Designing a minibinder for Smoothelin-like protein 2

The target is Smoothelin-like protein 2 from Percomorphaceae: MYEKNIEIQNFSSSWSDGMAFCALVHSFFPIEFDYTSLLPANRKQNFELAFGTAELKAGCDRLIEVDDMMIMGRKPDPMCVFTYVQSLYNHLRKFE

The starting binder is: PSPEDMARVQEYLNDIEEALENEDQDAFEETMEELIEFMIEAGMSEDAIQMMRNRYKILLKRVANHGDFDEALNIFELYMEYMQ

A model of the two together, with the target as the first chain:
């Protein structure tokens, strides 16, 4: 219970600037964009890039929209983030 | 929230789980919308209401886009464990 809850809570603030989403997607599609040029401050652009690339290249539907992440701010709902990250990985792993 | 409010929420949650088990999208949507309206009427925090709305959107996308009732049920049960 506590360890499961702690693991899920890691899916909040560290995903709030979009860099972790971009890193996840980039690890499977390293030629689709330049990860080293991305800036944490460009939150909306980061989300648009990660979610769009995963949708276009891996067919992963957007369980969370970019605007939803922007509204949730710096402490997004970790259950929502966790659920979408699992979906992302399940789609992306097909391109290992 | 009062004990009566929490008991009412649990009744909604049980009905939602049943709707997903029965693969009844109409009942799922209706019951989710009723739960959210109840939370508003009961004066629950705006943060709690918004969390329920966001979680509803994810579940609805699973159900409506792919007919993945088994996956939606798994996600729903995870959400209920996390709320405790």
């Amino acid at each position: 219970m506590y360890e499961k809850n702690i693991e899920i809570q890691n899916f909040s603030s560290s995903w709030s600037d979009g860099m972790a989403f971009c890193a996840l997607v980039h690890s499977f599609f390293p030629i689709e964009f330049d990860y080293t040029s991305l800036l944490p401050a460009n939150r909306k652009q980061n989300f648009e890039l990660a979610f769009g690339t995963a949708e276009l290249k891996a067919g992963c539907d957007r369980l969370i929209e970019v605007d939803d992440m922007m509204i949730m701010g710096r402490k997004p709902d970790p259950m929502c983030v966790f659920t979408y990250v699992q979906s992302l990985y399940n789609h992306l792993r097909k391109f290992e | 929230p009062s004990p009566e409010d929490m008991a009412r929420v649990q009744e909604y949650l049980n009905d939602i789980e049943e709707a997903l088990e029965n693969e009844d999208q109409d009942a799922f949507e209706e019951t989710m919308e009723e739960l959210i309206e109840f939370m508003i009427e009961a004066g629950m925090s705006e943060d709690a209401i918004q969390m329920m709305r966001n979680r509803y959107k994810i579940l609805l996308k699973r159900v409506a886009n792919h007919g993945d009732f088994d996956e939606a049920l798994n996600i729903f049960e995870l959400y209920m464990e996390y709320m405790q």

All structures here, and all verdicts on whether binding rises, falls or holds, are computed rather than measured.

1. Binder M51 and R62, both in helix 3, only graze the target, M51 at D77 and R62 at L63 and S87. Quick sanity check on M51I/R62L: gain, loss, or wash? A large predicted gain. I51 stays marginal, but L62 settles against target L63 and binder I58 reaches target I64. Better nonpolar packing may explain it, though neither edit is tested alone. This mutant becomes the current lead.

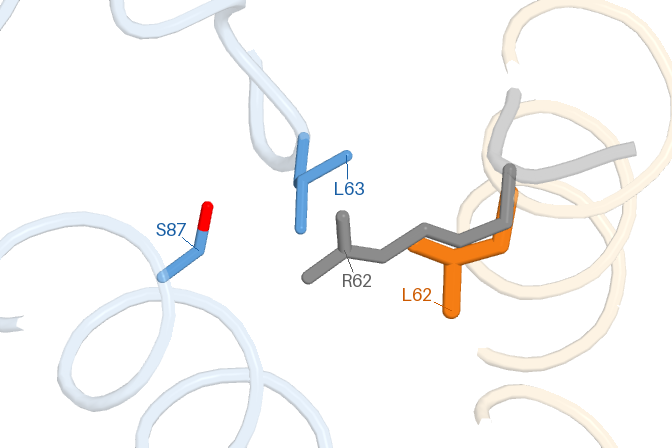
R62L near target L63 and S87, with the old side chain gray, the new one orange and target residues blue. These views use one predicted model apiece and draw its polar contacts as dashes; a bond that most other predictions lack is treated as absent in the text.

2. Binder I58 rests against target L63, I64, C80 and T83, while Y79, in helix 4, lies on target M79. What's the likely effect of I58V/Y79K? Likely a large loss in binding. V58 no longer reaches I64, and K79 still meets M79. A smaller side chain and a charge replacing a ring may both suit this greasy surface poorly.

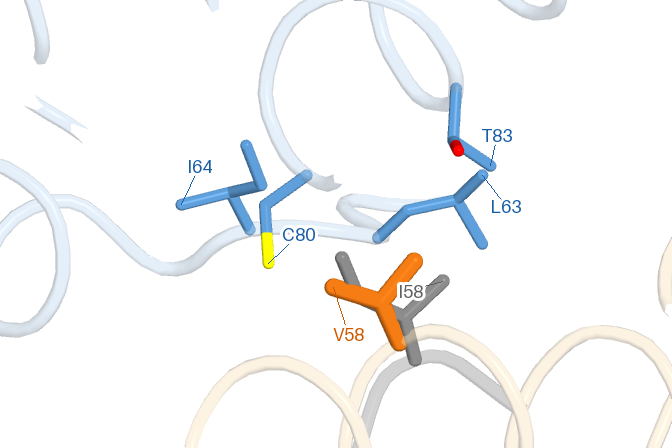
I58V with target L63, I64, C80 and T83.

3. Binder R55 forms a salt bridge with target D77 and leans on M79, while binder I75 touches target T83. If R55Q/I75A went into the binder, would the complex be more or less stable? Much less stable, by prediction. The binder cannot be placed reliably, so its contacts are unknown. Losing the positive charge, the nonpolar bulk or both could be responsible.

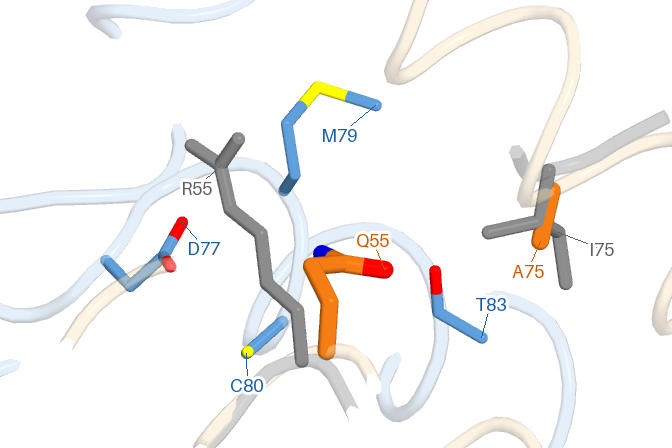
R55Q/I75A with target D77, M79, C80 and T83.

4. Binder I51 skims target D77, R55 pairs with it, and Y82 covers target I8 and P78. Can you predict the consequence of I51H/R55K/Y82E for target engagement? Probably weaker engagement. H51 rests on D77 and K55 keeps the bridge, but E82 leaves I8 and P78 for target M79, and binder L62 loses target L63. Glutamate may be a poor cover for nonpolar residues.

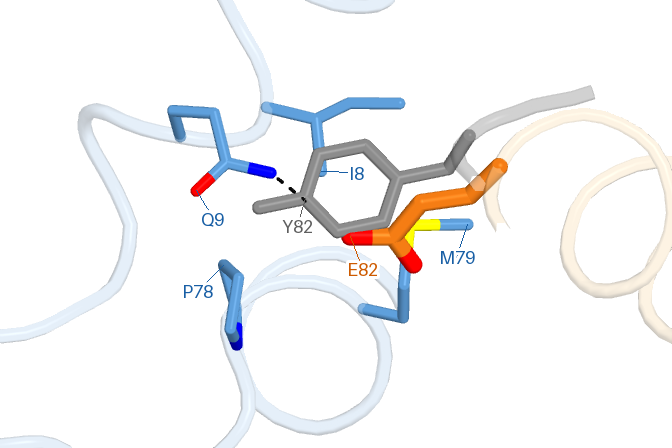
Y82E with target I8, Q9, P78 and M79.

5. In the current lead, binder R55 still meets target D77 and M79. Is R55K alone a gain, a loss, or a wash? A large predicted loss. K55 only brushes target D77 and C80, without a salt bridge, and binder I58 loses target I64. The shorter lysine seems to reach the carboxylate less dependably, despite its matching charge.

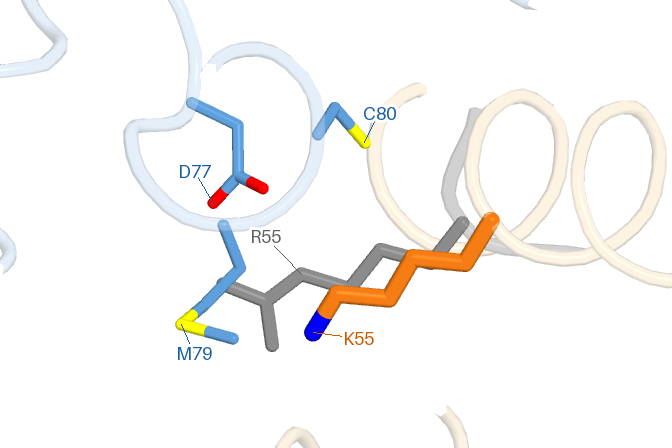
R55K with target D77, M79 and C80.

6. Binder I51 makes only slight contact with target D77. What's the likely effect of I51H by itself? Likely no real change. H51 sits more fully against D77, while binder I58 loses target I64, so the two shifts may cancel. The current lead stays.

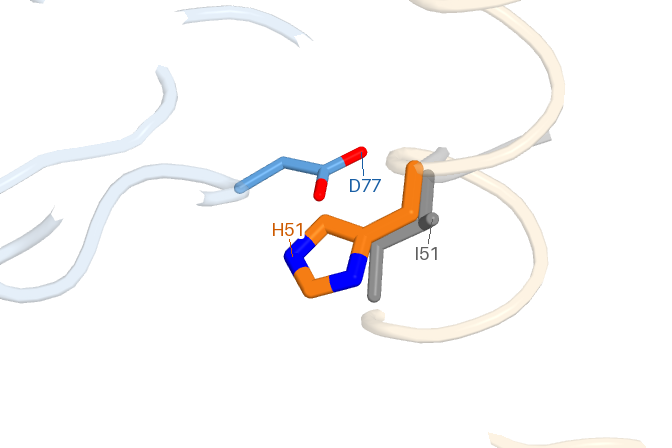
I51H beside target D77.

7. Binder I58 touches target L63, I64, C80 and T83, and binder L78 nestles against target I8, M79 and F82. Would I58V/L78E make the complex more or less stable? Less stable, as modelled. V58 again misses I64, and E78 keeps only faint contact with I8 and F82. Both edits thin the hydrophobic packing, so either could contribute.

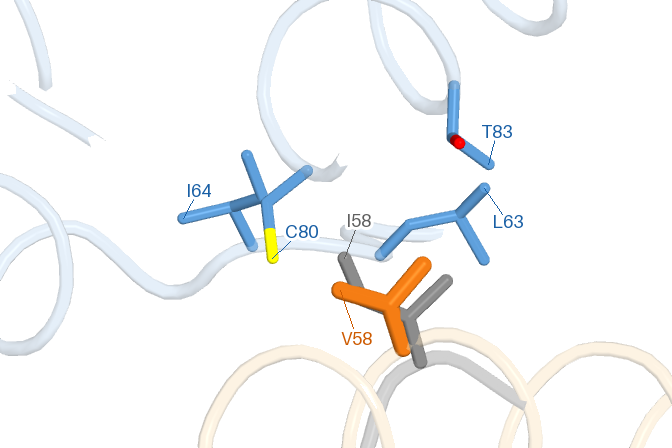
I58V amid target L63, I64, C80 and T83.

8. Binder D47 has no lasting contact with the target, I51 grazes target D77, and R55 bridges to it. What do you predict D47E/I51H/R55K does to engagement? Probably stronger engagement. E47 brushes target K75, H51 hydrogen-bonds to the backbone of target K75 and D77, and K55 bridges to D77 while touching M79 and C80. Some packing by binder I58, L62 and L78 is lost. Neither I51H nor R55K helps alone, so the edits may cooperate to hold this target loop. All three carry forward into the current lead.

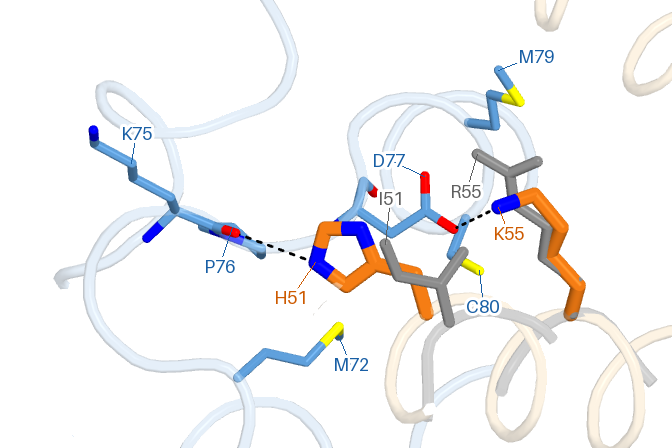
R55K and I51H with target K75, D77, M79 and C80.

9. Binder F76, in helix 4, has no consistent contact with the target. Quick check on F76M: gain, loss, or wash? A predicted wash. M76 makes none either, and the edit is not kept.

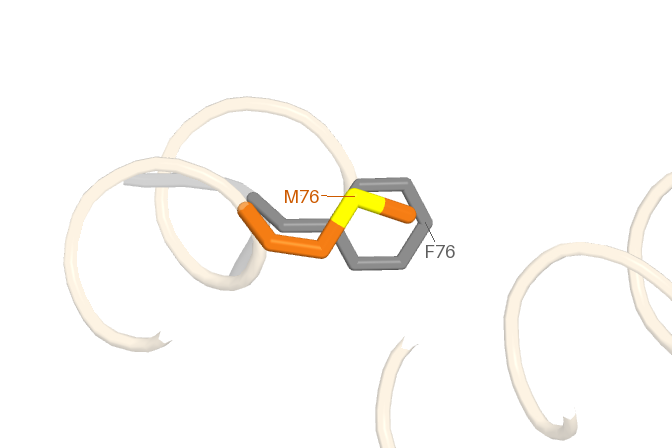
F76M, with no target residue close enough to draw.

10. Binder E47 skims target K75, I58 sits on target L63 and C80, and M83 touches target M79. What's the likely effect of E47S/I58E/M83F? Likely a large loss in binding. No dependable arrangement of the complex emerges. Burying a charge at position 58 is a plausible cause, but the other edits cannot be cleared.

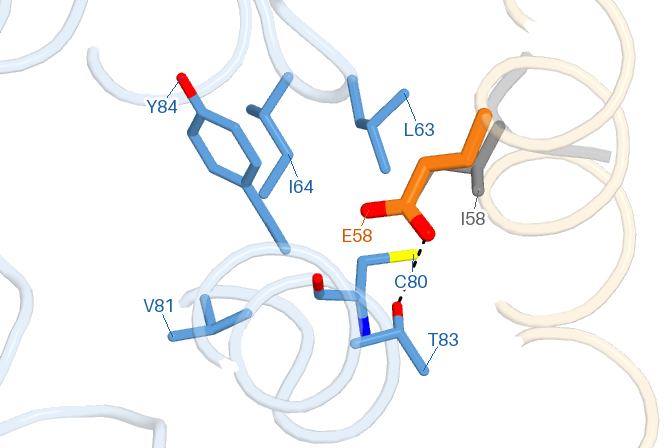
I58E with target L63, I64, C80 and T83.

11. Binder K55 pairs with target D77 and lies along M79 and C80. With K55N, would the complex be more or less stable? Much less stable, the prediction says. N55 hardly reaches these residues, and a new hydrogen bond from binder K61 to the backbone of target L63 does not compensate. This single edit suggests that the site needs length, positive charge or both.

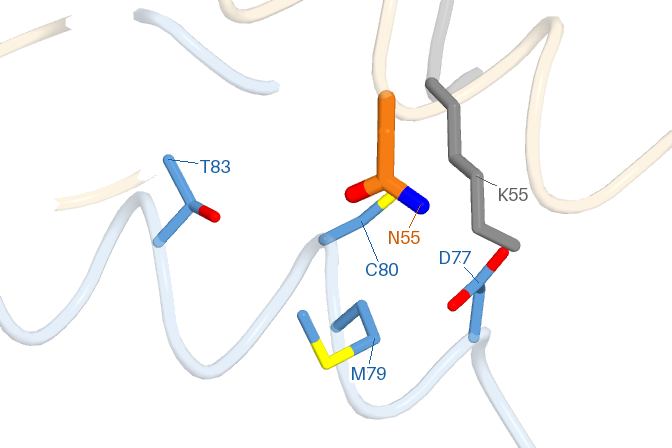
K55N with target D77, M79 and C80.

12. Binder F76 still makes no regular contact with the target. Can you predict the consequence of F76L for engagement? Probably stronger engagement. L76 also stays off the target, although binder I58 regains target T83. The contacts do not explain why leucine helps where methionine does not; perhaps it subtly adjusts the binder's own packing. F76L joins the current lead.

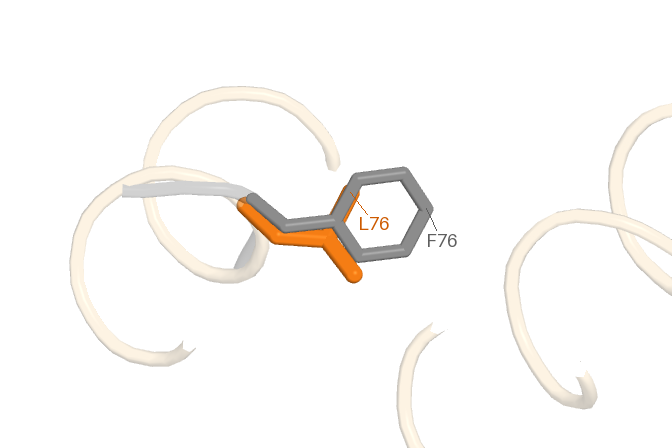
F76L, with no target residue near enough to show.

13. Binder H51 touches target M72 and D77, K55 bridges to D77, and I58 meets target L63, C80 and T83. Is H51I/K55I/I58F a gain, a loss, or a wash? A large predicted loss, with no trustworthy placement of the binder. Isoleucine cannot supply the salt bridge, which fits the earlier losses at position 55, but the cause is not isolated.

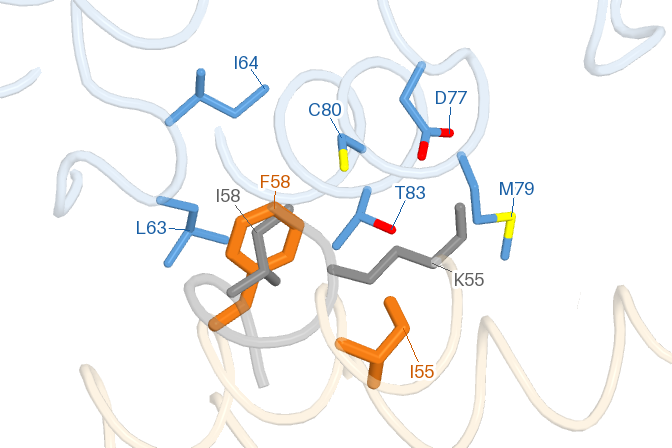
I58F and K55I with target L63, D77, M79 and C80.

14. Binder Q50 touches target I71, while Y79 lies on target M79 and hydrogen-bonds to T83. What's the likely effect of Q50M/Y79W? Likely a gain in binding. M50 spans target I71 and M72. W79 rests on M79 and T83, hydrogen-bonding to T83 and the backbone of M79. Broader nonpolar coverage with hydrogen bonding may outweigh the contacts lost by binder I58, H66 and L78. The pair enters the current lead with credit undivided.

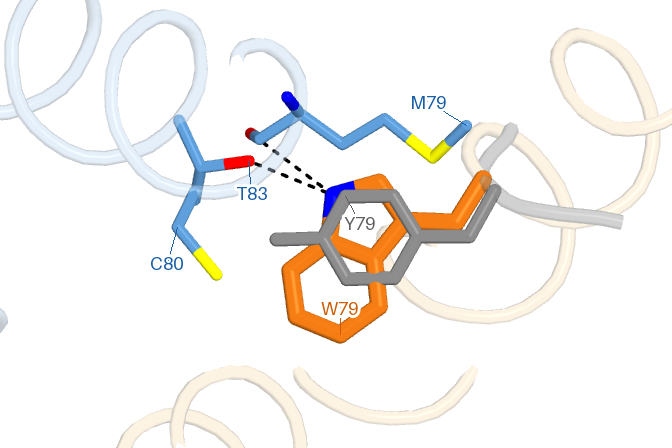
Y79W with target M79, C80 and T83.

15. Binder H51 hydrogen-bonds to the backbone of target K75 and D77, and I58 touches target L63 and C80. Would H51G/I58F leave the complex more or less stable? Less stable, by prediction. F58 adds target I64 and T83, but G51 retains almost no contact, and binder K61 loses its hydrogen bond to the backbone of target R62. Glycine may also loosen helix 3, or the ring may crowd its site.

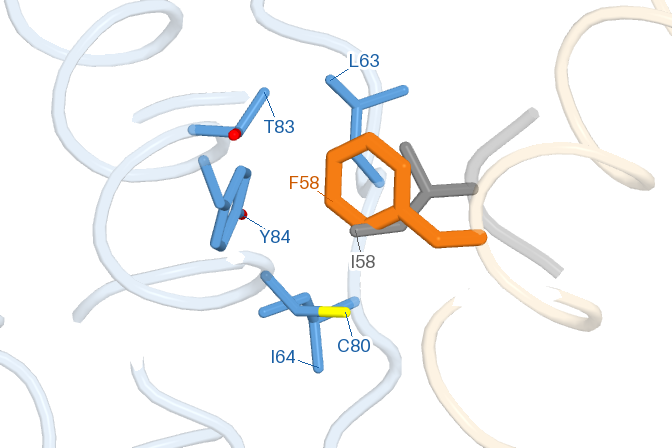
I58F with target L63, I64, C80 and T83.

16. Binder K57 forms a salt bridge with target D68, while E81 has no persistent target contact. What do you predict for engagement with K57R/E81Q? Probably no change. R57 keeps the bridge and adds some packing, and Q81 stays clear of the target. Either positive residue seems to serve, and the current lead stands.

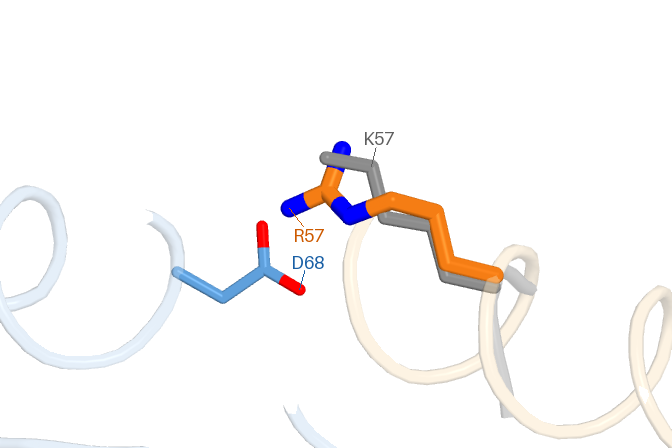
K57R beside target D68.

17. Binder H51 hydrogen-bonds to the target's K75–D77 loop, K57 pairs with target D68, and Y82 covers target I8 and M79. Quick check on H51F/K57L/Y82I: gain, loss, or wash? A predicted loss. F51 rests on target P76 and D77 without hydrogen bonds, L57 gives up the salt bridge, and I82 keeps the same neighbors. The missing polar contacts may be responsible.

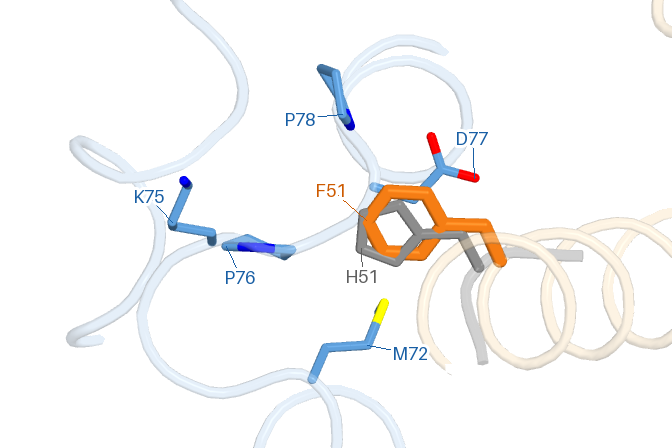
H51F with target K75, P76 and D77.

18. Binder H51 holds that same loop, and M83 touches target M79. What's the likely effect of H51F/M83L? Likely no real change, so the current lead remains. F51 covers target M72, P76 and D77, L83 keeps M79, and binder H66 and L78 regain target D61 and F82, respectively. Ring packing may substitute for histidine's hydrogen bonds, which points tentatively to K57L or Y82I in the previous loss.

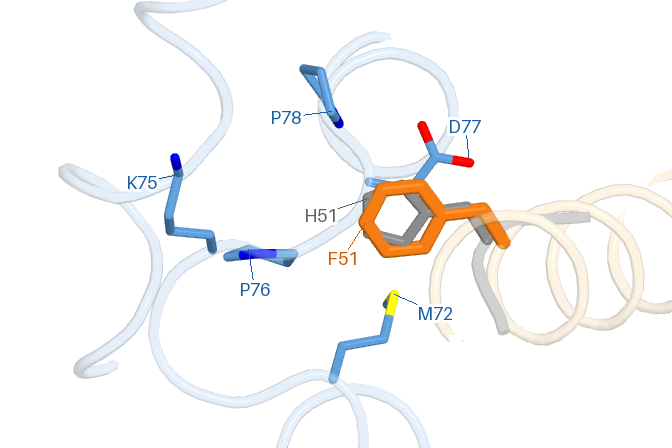
H51F with target M72, P76 and D77.

The best design is mutant 14, which carries D47E/Q50M/M51H/R55K/R62L/F76L/Y79W and is predicted to bind far better than the start: PSPEDMARVQEYLNDIEEALENEDQDAFEETMEELIEFMIEAGMSEEAIMHMRNKYKILLKLVANHGDFDEALNILELWMEYMQ

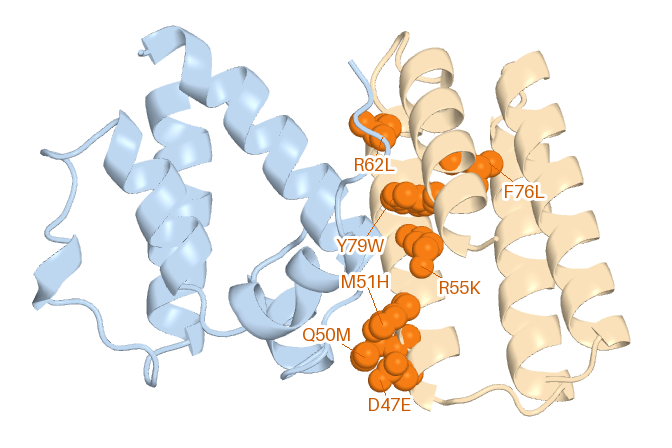
The final complex, with the target pale blue, the binder pale orange and side chains that differ from the start as orange spheres.

Against this target, the predictions favor nonpolar packing flanked by charge pairs, carried by binder helices 3 and 4. Position 55 needs a long, positive side chain that reaches target D77: arginine, or lysine in the company of E47 and H51. Lysine or arginine at 57 pairs with target D68, and binder K61 pairs with target E65. Position 51 accommodates a ring against the target's K75–D77 loop.

For packing, the predictions favor isoleucine at 58 against target L63 and C80, methionine at 50 over target I71 and M72, and tryptophan at 79 over target M79 and T83, with binder I75, Y82 and M83 alongside. Leucine is favored at 76, apparently indirectly, and arrives at 62 as part of a large predicted gain.

They disfavor neutral residues at 55, glycine at 51, replacing I58, and charges at 78, 79 or 82, although most of these warnings come from mutants with several edits.